Target: heterokaryon incompatibility domain-containing protein from leotiomyceta (possibly a single domain of it).

Target sequence: MSFKYDTLDPNQRQIRLLSIHRSIVGRGPIHCSLHTVSLDDSPEFEAISYVWGTEDATEHIFLDGNAFYVKPNVAKALYQLRRKSRRRIVWVDTICINQCDIDERNTQVPLMATIYTTAD

Starting nanobody, numbered sequentially along the chain: DVQLVESGGGLVQAGGSLGLSCAASGTISNVLAVGWYRQAPGKQREMVATSDRDGIPYYADSAKGRFTISRDNAKNTVYLQMNSLKPEDTAVYYCNYFIKESEFLRDEYWGQGTQVTVSS

The predicted pose of the binder on its target:
């Protein structure tokens, strides 16, 4: 029915990366997909540092073809990052970490410094 | 390549109804989302209705209760039934497909547009 996160293996130093798909016309909805990588594989990505807004998550994007609700300032950032000619691969904590999974958060938050130093 | 052809537009009196269709041809696989967007002169293109990969519909506030999106996956066709039309609905209507072409490749496709004109 809705988007469902795959399980991350903390013993493999796995994180999720977000692909922001291109929009040739520049007017379509935000489409993203998630994929799992190991930090040990030297993945190429940009890390997005963002200040949390106070507004509710009322904007929807498509994540792997399902509606996924984000705060308006997150949606605005994704629109600004999106390109017409190619996808962009980013890490952003509000999407790449399953915020409803406490065990995952406990293993992912300590990795954040490594994520930011590994990012381009 | 994927080609989209919209049809069903035209001139209708306020309070009337129109049904739009959008047939997709070419190599169609894993459709992640489909939708209808519209653009009035001097305005930005806006979402009217979308159907996600699970077939869940989403409507703009201006369309709720009057418009219905549906799709026939066997014919690769998406429909928009528009009832209780108002002059404010006058616009060029575009269909949009978002397709997973490979594990890491996603692309959006737009039709050429069909004019809907609602007279008072």
């Amino acid at each position: 029915m809705s988007f469902k996160y795959d399980t991350l293996d903390p013993n493999q130093r796995q994180i999720r990366l977000l692909s922001i798909h291109r929009s040739i016309v520049g007017r379509g909805p935000i489409h993203c997909s998630l994929h799992t990588v190991s930090l040990d594989d030297s993945p190429e990505f940009e890390a997005i540092s963002y200040v949390w807004g106070t507004e509710d998550a009322t904007e929807h994007i498509f994540l792997d073809g399902n509606a996924f609700y984000v705060k308006p300032n997150v949606a605005k950032a994704l629109y600004q990052l999106r390109r017409k000619s190619r996808r962009r691969i980013v890490w952003v904590d509000t999407i790449c970490i399953n915020q409803c999974d406490i065990d995952e958060r406990n293993t992912q938050v300590p990795l954040m410094a490594t994520i930011y130093t590994t990012a381009d | 390549d994927v080609q989209l052809v919209e049809s069903g537009g035209g001139l209708v009196q306020a309070g009337g109804s129109l049904g739009l269709s959008c047939a997709a041809s070419g190599t169609i696989s894993n459709v992640l989302a489909v939708g209808w967007y519209r653009q009035a002169p001097g305005k930005q293109r806006e979402m009217v209705a979308t159907s996600d990969r699970d077939g869940i519909p989403y409507y703009a506030d201006s369309a709720k209760g009057r418009f219905t999106i549906s799709r026939d996956n066997a014919k690769n066709t998406v429909y928009l039934q528009m009832n209780s039309l108002k002059p404010e609905d006058t616009a060029v209507y575009y269909c949009n497909y978002f397709i997973k072409e490979s594990e890491f490749l996603r692309d959006e496709y737009w039709g050429q547009g069909t004019q809907v004109t609602v007279s008072s």

All structures and binding effects described here were computed, not measured.

## Mutant 1

Our calculations indicated that D54→G/N96→G strongly disfavored complex formation. Binder D54, in CDR2, had hydrogen-bonded to target N66 and lain against M1, while binder N96, in CDR3, only grazed target P29. The mutant could not be placed reliably on the target, and neither glycine could be singled out.

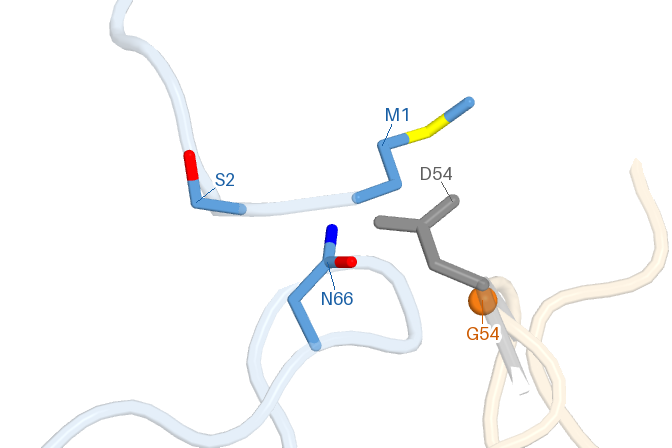
D54→G beside target M1, S2 and N66, with the old side chain gray, the new one orange and target residues blue. Throughout, dashed lines are the polar contacts of just the one model drawn; the text follows the consensus of the predictions, so the two can differ.

## Mutant 2

The predicted affinity of D107→Y/E108→L came out far behind the parent sequence. In CDR3, D107 had formed a salt bridge with target R22, and E108 a hydrogen bond with target S23. No dependable binding mode emerged, perhaps because both carboxylates beside this polar loop were removed together.

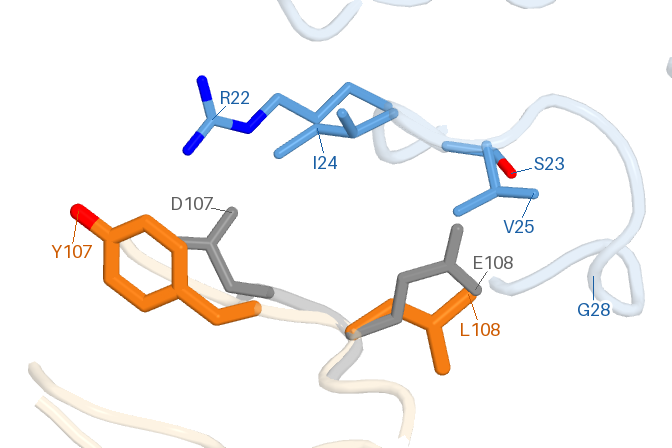
D107→Y/E108→L overlaid on the earlier pose, near target R22, S23, I24 and V25.

## Mutant 3

D52→S/D54→P greatly weakened predicted binding. Both CDR2 aspartates had hydrogen-bonded to target N66, and D52 also rested on target F62. Serine is shorter and proline restricts the backbone, so either might have disturbed the loop, but the modelled complex was too uncertain to tell.

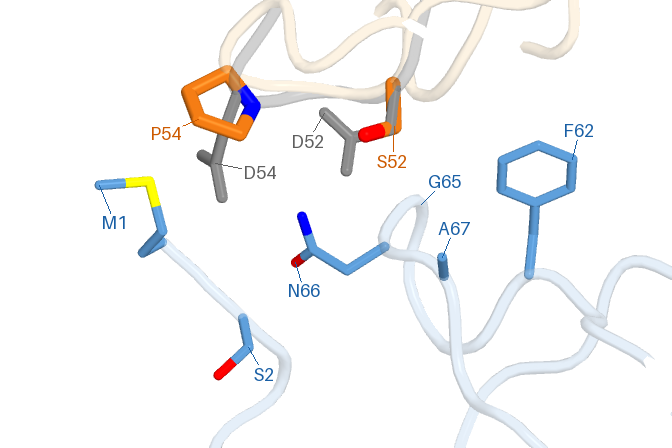
D52→S/D54→P overlaid on the earlier pose, near target M1, F62 and N66.

## Mutant 4

For D54→L alone, the prediction was sharply reduced binding. Leucine resembles aspartate in shape but cannot accept a side-chain hydrogen bond from target N66. No reliable pose was found, suggesting that a branched hydrophobic group suited this CDR2 position poorly.

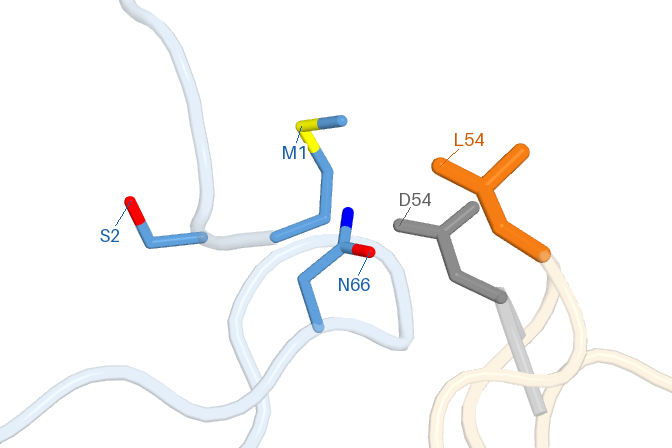
D54→L beside target M1, S2 and N66.

## Mutant 5

Modeling suggested that, upon F98→V/D107→E, the binder lost much of its affinity. The ring of F98, in CDR3, had sat against target H21 and H31. Valine offered less reach, while glutamate kept the charge facing target R22 on a longer arm. With placement uncertain, their effects could not be separated.

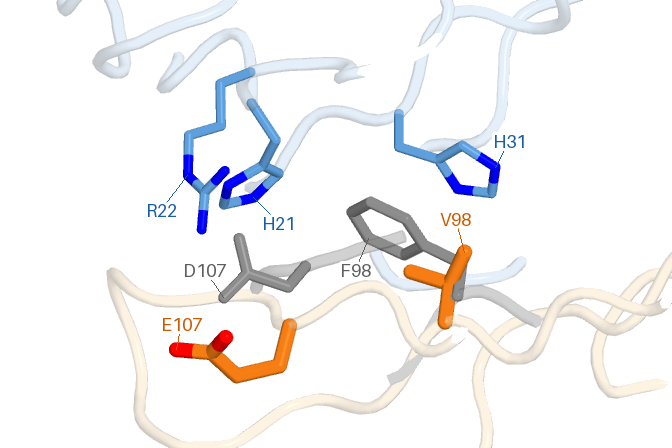
F98→V/D107→E beside target H21, R22 and H31.

## Mutant 6

Our calculations indicated that F104→G strongly disfavored complex formation, leaving no convincing pose. This CDR3 residue had leaned on target R87 and hydrogen-bonded to it through the backbone. Glycine could still make such a bond, so the lost ring or added flexibility was the likelier cause.

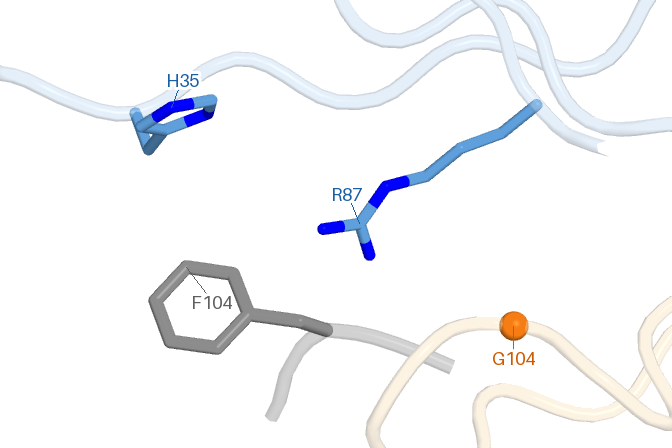
F104→G overlaid on the earlier pose, near target H35 and R87.

## Mutant 7

The computed affinity of D52→L/Y58→M fell far below that of the parent sequence. In CDR2, leucine removed the carboxylate that had bonded to target N66, and methionine replaced a ring lying on target A67. The resulting complex was too poorly defined to assign blame.

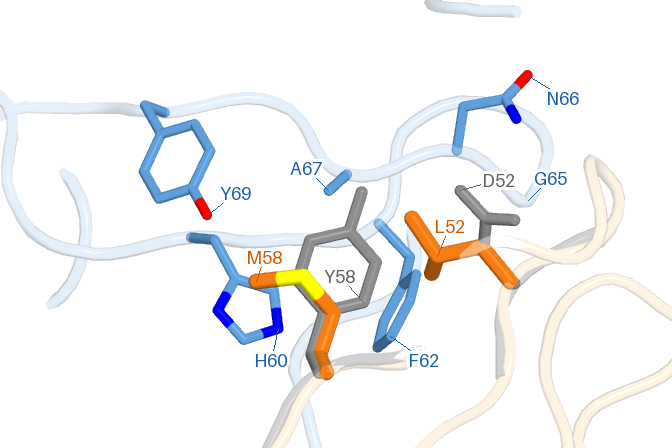
D52→L/Y58→M overlaid on the earlier pose, near target H60, F62, N66 and A67.

## Mutant 8

A33→T strengthened predicted binding. Alanine at this CDR1 position had touched only target F62. Threonine kept that contact, reached target H31 and G65, and hydrogen-bonded to H31. Its methyl and hydroxyl groups apparently suited this partly aromatic, partly polar spot, although binder D52 stopped packing against target N66. This mutant became the parent sequence.

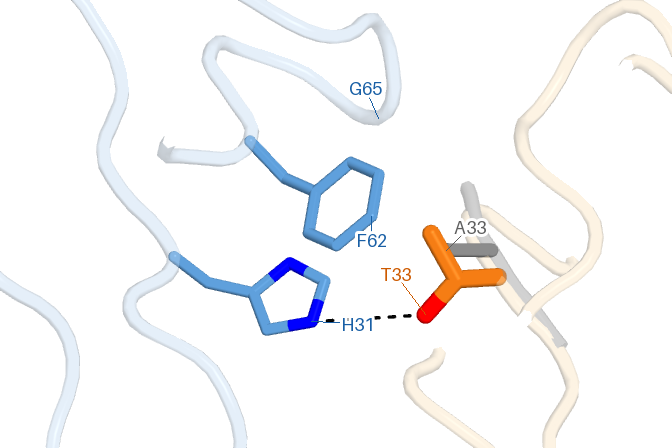
A33→T beside target H31, F62 and G65.

## Mutant 9

For F98→Y, the prediction was essentially no effect on binding. Tyrosine stayed against target H31 but lost the contact with H21, while binder L32 picked up target D64. The added hydroxyl found no target partner, and the parent sequence was kept.

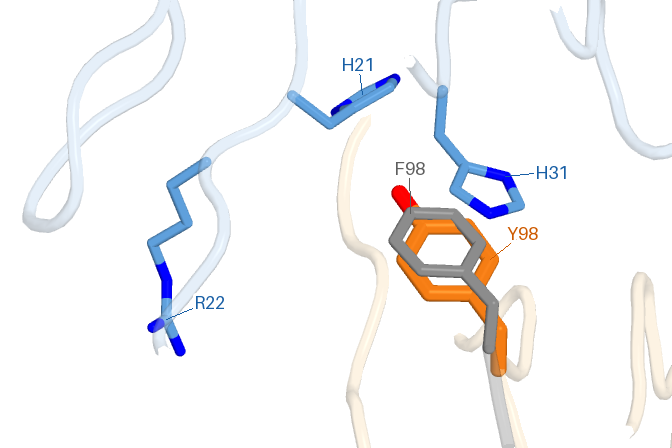
F98→Y beside target H21, R22 and H31.

## Mutant 10

Modeling suggested that, upon D107→F, the binder retained about the same affinity. The salt bridge with target R22 gave way to a glancing contact, so that ion pair seemed to contribute little in this parent sequence. The change was not kept.

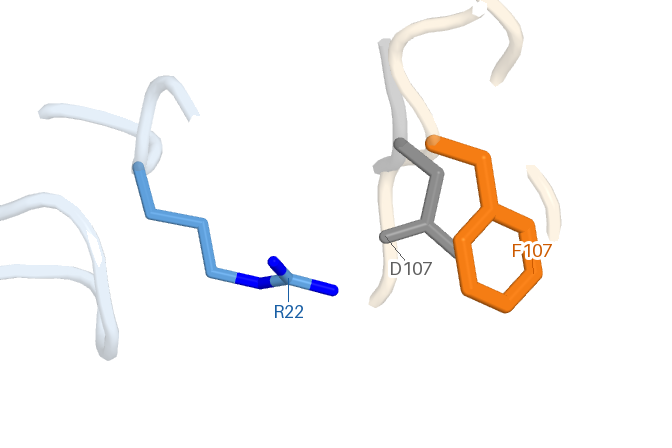
D107→F beside target R22.

## Mutant 11

Our calculations indicated that Y58→G was roughly neutral toward complex formation. The tyrosine had covered target H60 and A67, whereas glycine made no lasting contact. Binder D52 and R53 packed more closely on target N66, possibly compensating, though the bond from binder T33 to target H31 disappeared. The parent sequence stayed.

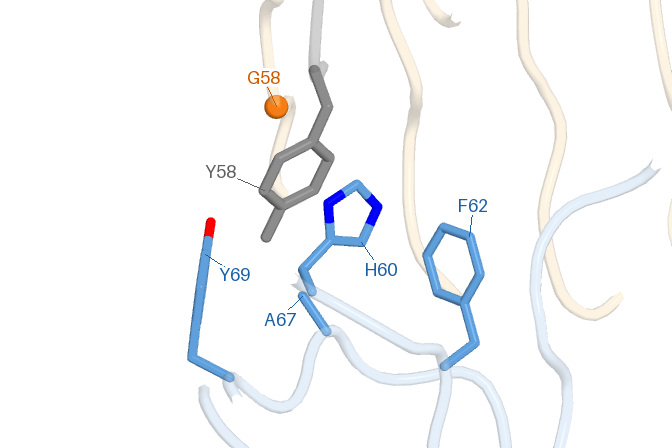
Y58→G beside target H60, F62, A67 and Y69.

## Mutant 12

The predicted affinity of F98→H/F104→Y came out far ahead of the parent sequence. Histidine preserved the ring contacts with target H21 and H31 and added a hydrogen bond to H21. F104 had lain on target H35 and R87; tyrosine lay on R87 and I89, with a backbone hydrogen bond to R87.

The binder also shifted, bringing its framework R45 onto target V25 and its Y58 onto target F62. Polar rings plausibly suited these histidine- and arginine-lined surfaces, but neither change was tested alone. Both joined T33 in the new parent sequence.

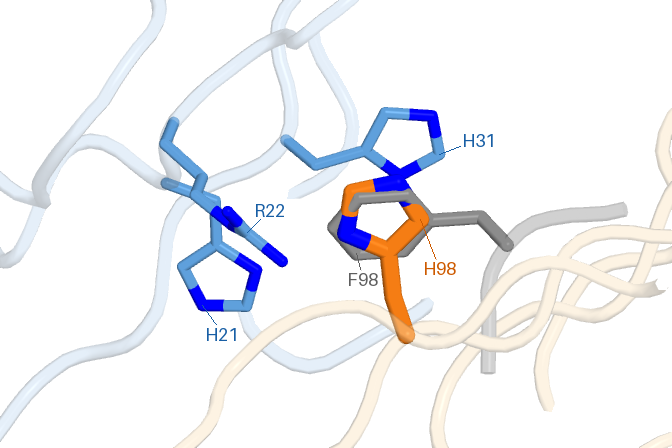
F98→H beside target H21, R22 and H31.

## Mutant 13

H98→F/R106→Y greatly weakened predicted binding. Phenylalanine still met target H21 and H31 but could not hydrogen-bond to H21. Position 106, in CDR3, went from brushing target R87 to packing on H21, and binder K100 lost its hold on target S33 and L34. Either change could have contributed.

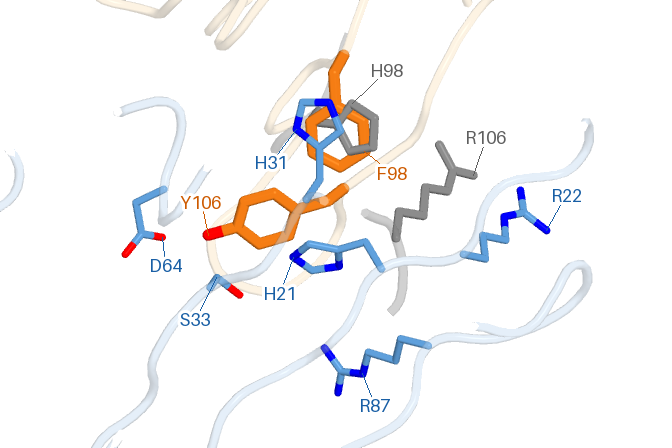
H98→F/R106→Y near target H21, H31, S33 and R87.

## Mutant 14

For H98→F/E108→W, the prediction was much poorer binding, with no trustworthy pose. The pair removed both the hydrogen bond to target H21 and the salt bridge that binder E108 now made with target R22. Both losses, along with tryptophan's bulk, may have mattered.

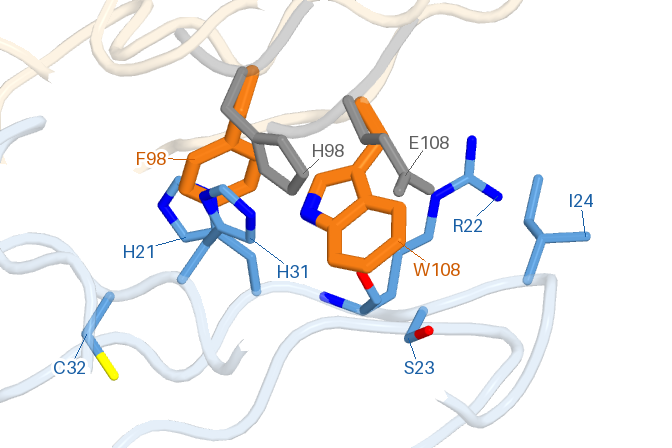
H98→F/E108→W overlaid on the earlier pose, near target H21, R22, I24 and H31.

## Mutant 15

Modeling suggested that, upon D54→A/E108→W, the binder lost affinity. Alanine gave up the hydrogen bond to target N66, and tryptophan traded the R22 salt bridge for packing on target I24 and H31. Binder H98 switched its hydrogen bond from target H21 to H31, while binder T33 lost its bond to H31.

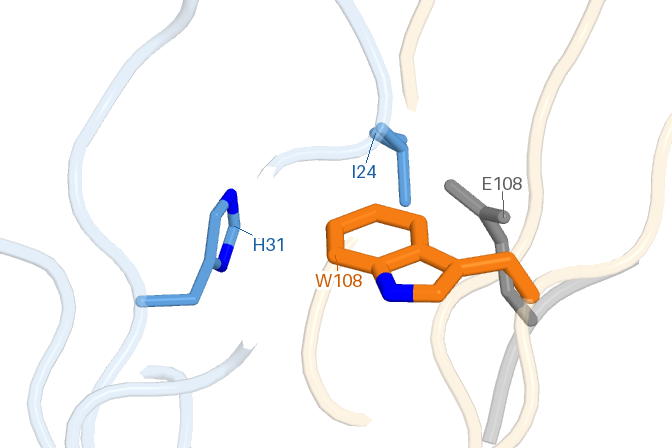
E108→W beside target I24 and H31, with the old binder overlaid on the new pose.

## Mutant 16

Our calculations indicated that E108→W alone strongly disfavored complex formation. Tryptophan packed on target I24 and H31 and hydrogen-bonded to the R22 backbone, but the salt bridge was gone. Binder T33 again lost its bond to H31, suggesting that the large ring disturbed its surroundings. The contacts did not explain why including D54→A had softened the loss.

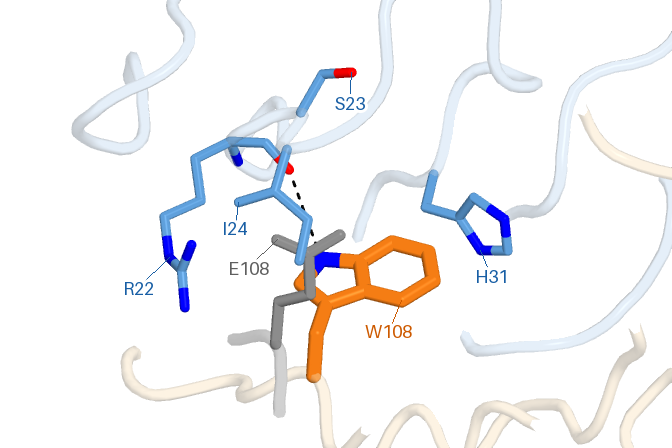
E108→W beside target R22, S23, I24 and H31.

## Mutant 17

The computed affinity of D54→A/R106→Y came out behind the parent sequence. Alanine touched target M1 instead of bonding to N66. Tyrosine settled on target H21 and S33, while binder H98 lost H21 and binder K100 lost S33. The new ring may have displaced them, though its effect was not isolated.

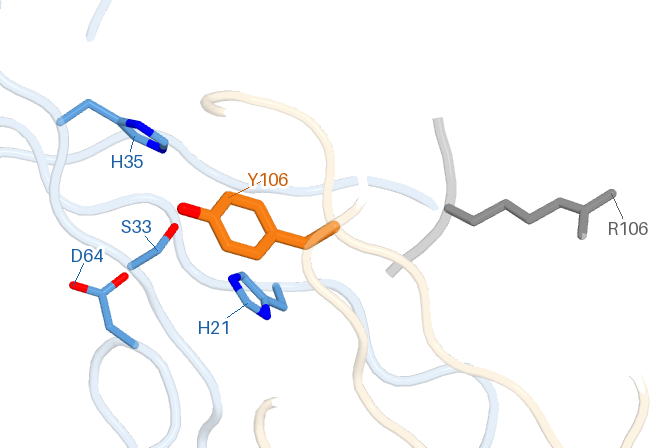
R106→Y near target H21, S33, H35 and D64, with the old binder overlaid on the new pose.

## Mutant 18

L105→M left predicted binding about unchanged. This CDR3 leucine had only skimmed target R87, and methionine made no persistent contact. Binder E101 gained hydrogen bonds to target S19 and S33, perhaps offsetting the loss of those from binder Y104 to target R87 and of the salt bridge from binder E108 to target R22. The change was not kept.

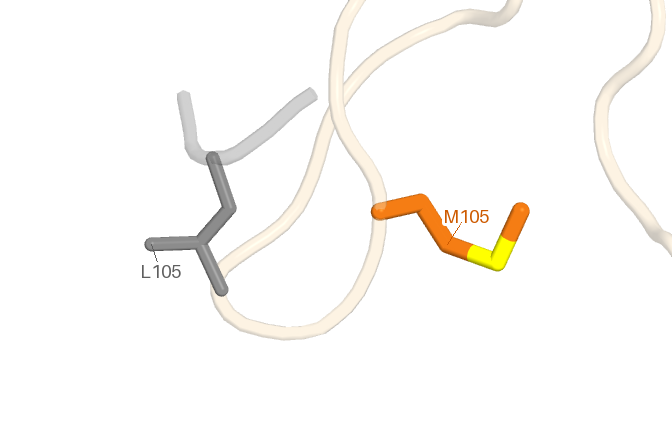
L105→M with the old binder overlaid on the new pose, and no target residue near enough to be drawn.

## What the predictions favor

The best design was mutant 12, carrying A33→T/F98→H/F104→Y. It was predicted to bind far better than the starting nanobody, with moderate confidence in the modelled interface.

Final sequence: DVQLVESGGGLVQAGGSLGLSCAASGTISNVLTVGWYRQAPGKQREMVATSDRDGIPYYADSAKGRFTISRDNAKNTVYLQMNSLKPEDTAVYYCNYHIKESEYLRDEYWGQGTQVTVSS

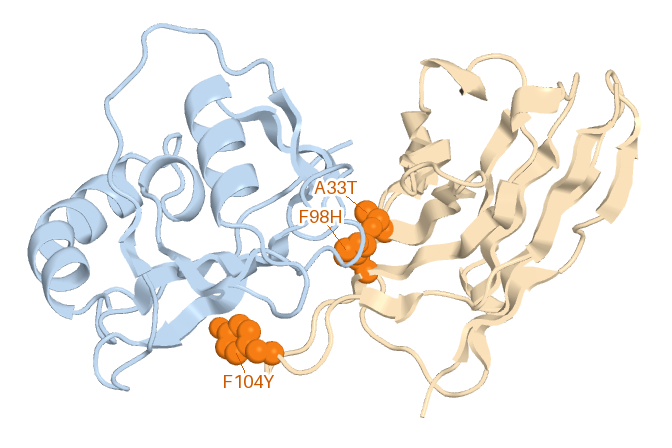
The final complex, with the target pale blue, the binder pale orange and the side chains changed from the start as orange spheres.

The predictions favored modestly sized side chains that both pack and hydrogen-bond around the target's histidines: threonine at binder position 33, against H31 and F62, and histidine at 98, against H21 and H31. They also favored a ring at binder position 104, against target R87. The support for H98 and Y104 applied to them as a pair.

Binder D52 and D54, both bonded to target N66, and binder E108, paired with target R22, were best retained. Every mutant altering one of them fared worse, though most carried a second change and alanine at 54 was ambiguous. Binder K100, untested, added a salt bridge with target D64. Binder positions 58, 105 and 107 each tolerated a substitution without gain.

The predictions argued against leucine at binder position 54, glycine at 104, tryptophan at 108 and, less certainly, tyrosine at 106. Extra bulk near target H21 and H31 was a poor trade when it cost existing polar contacts.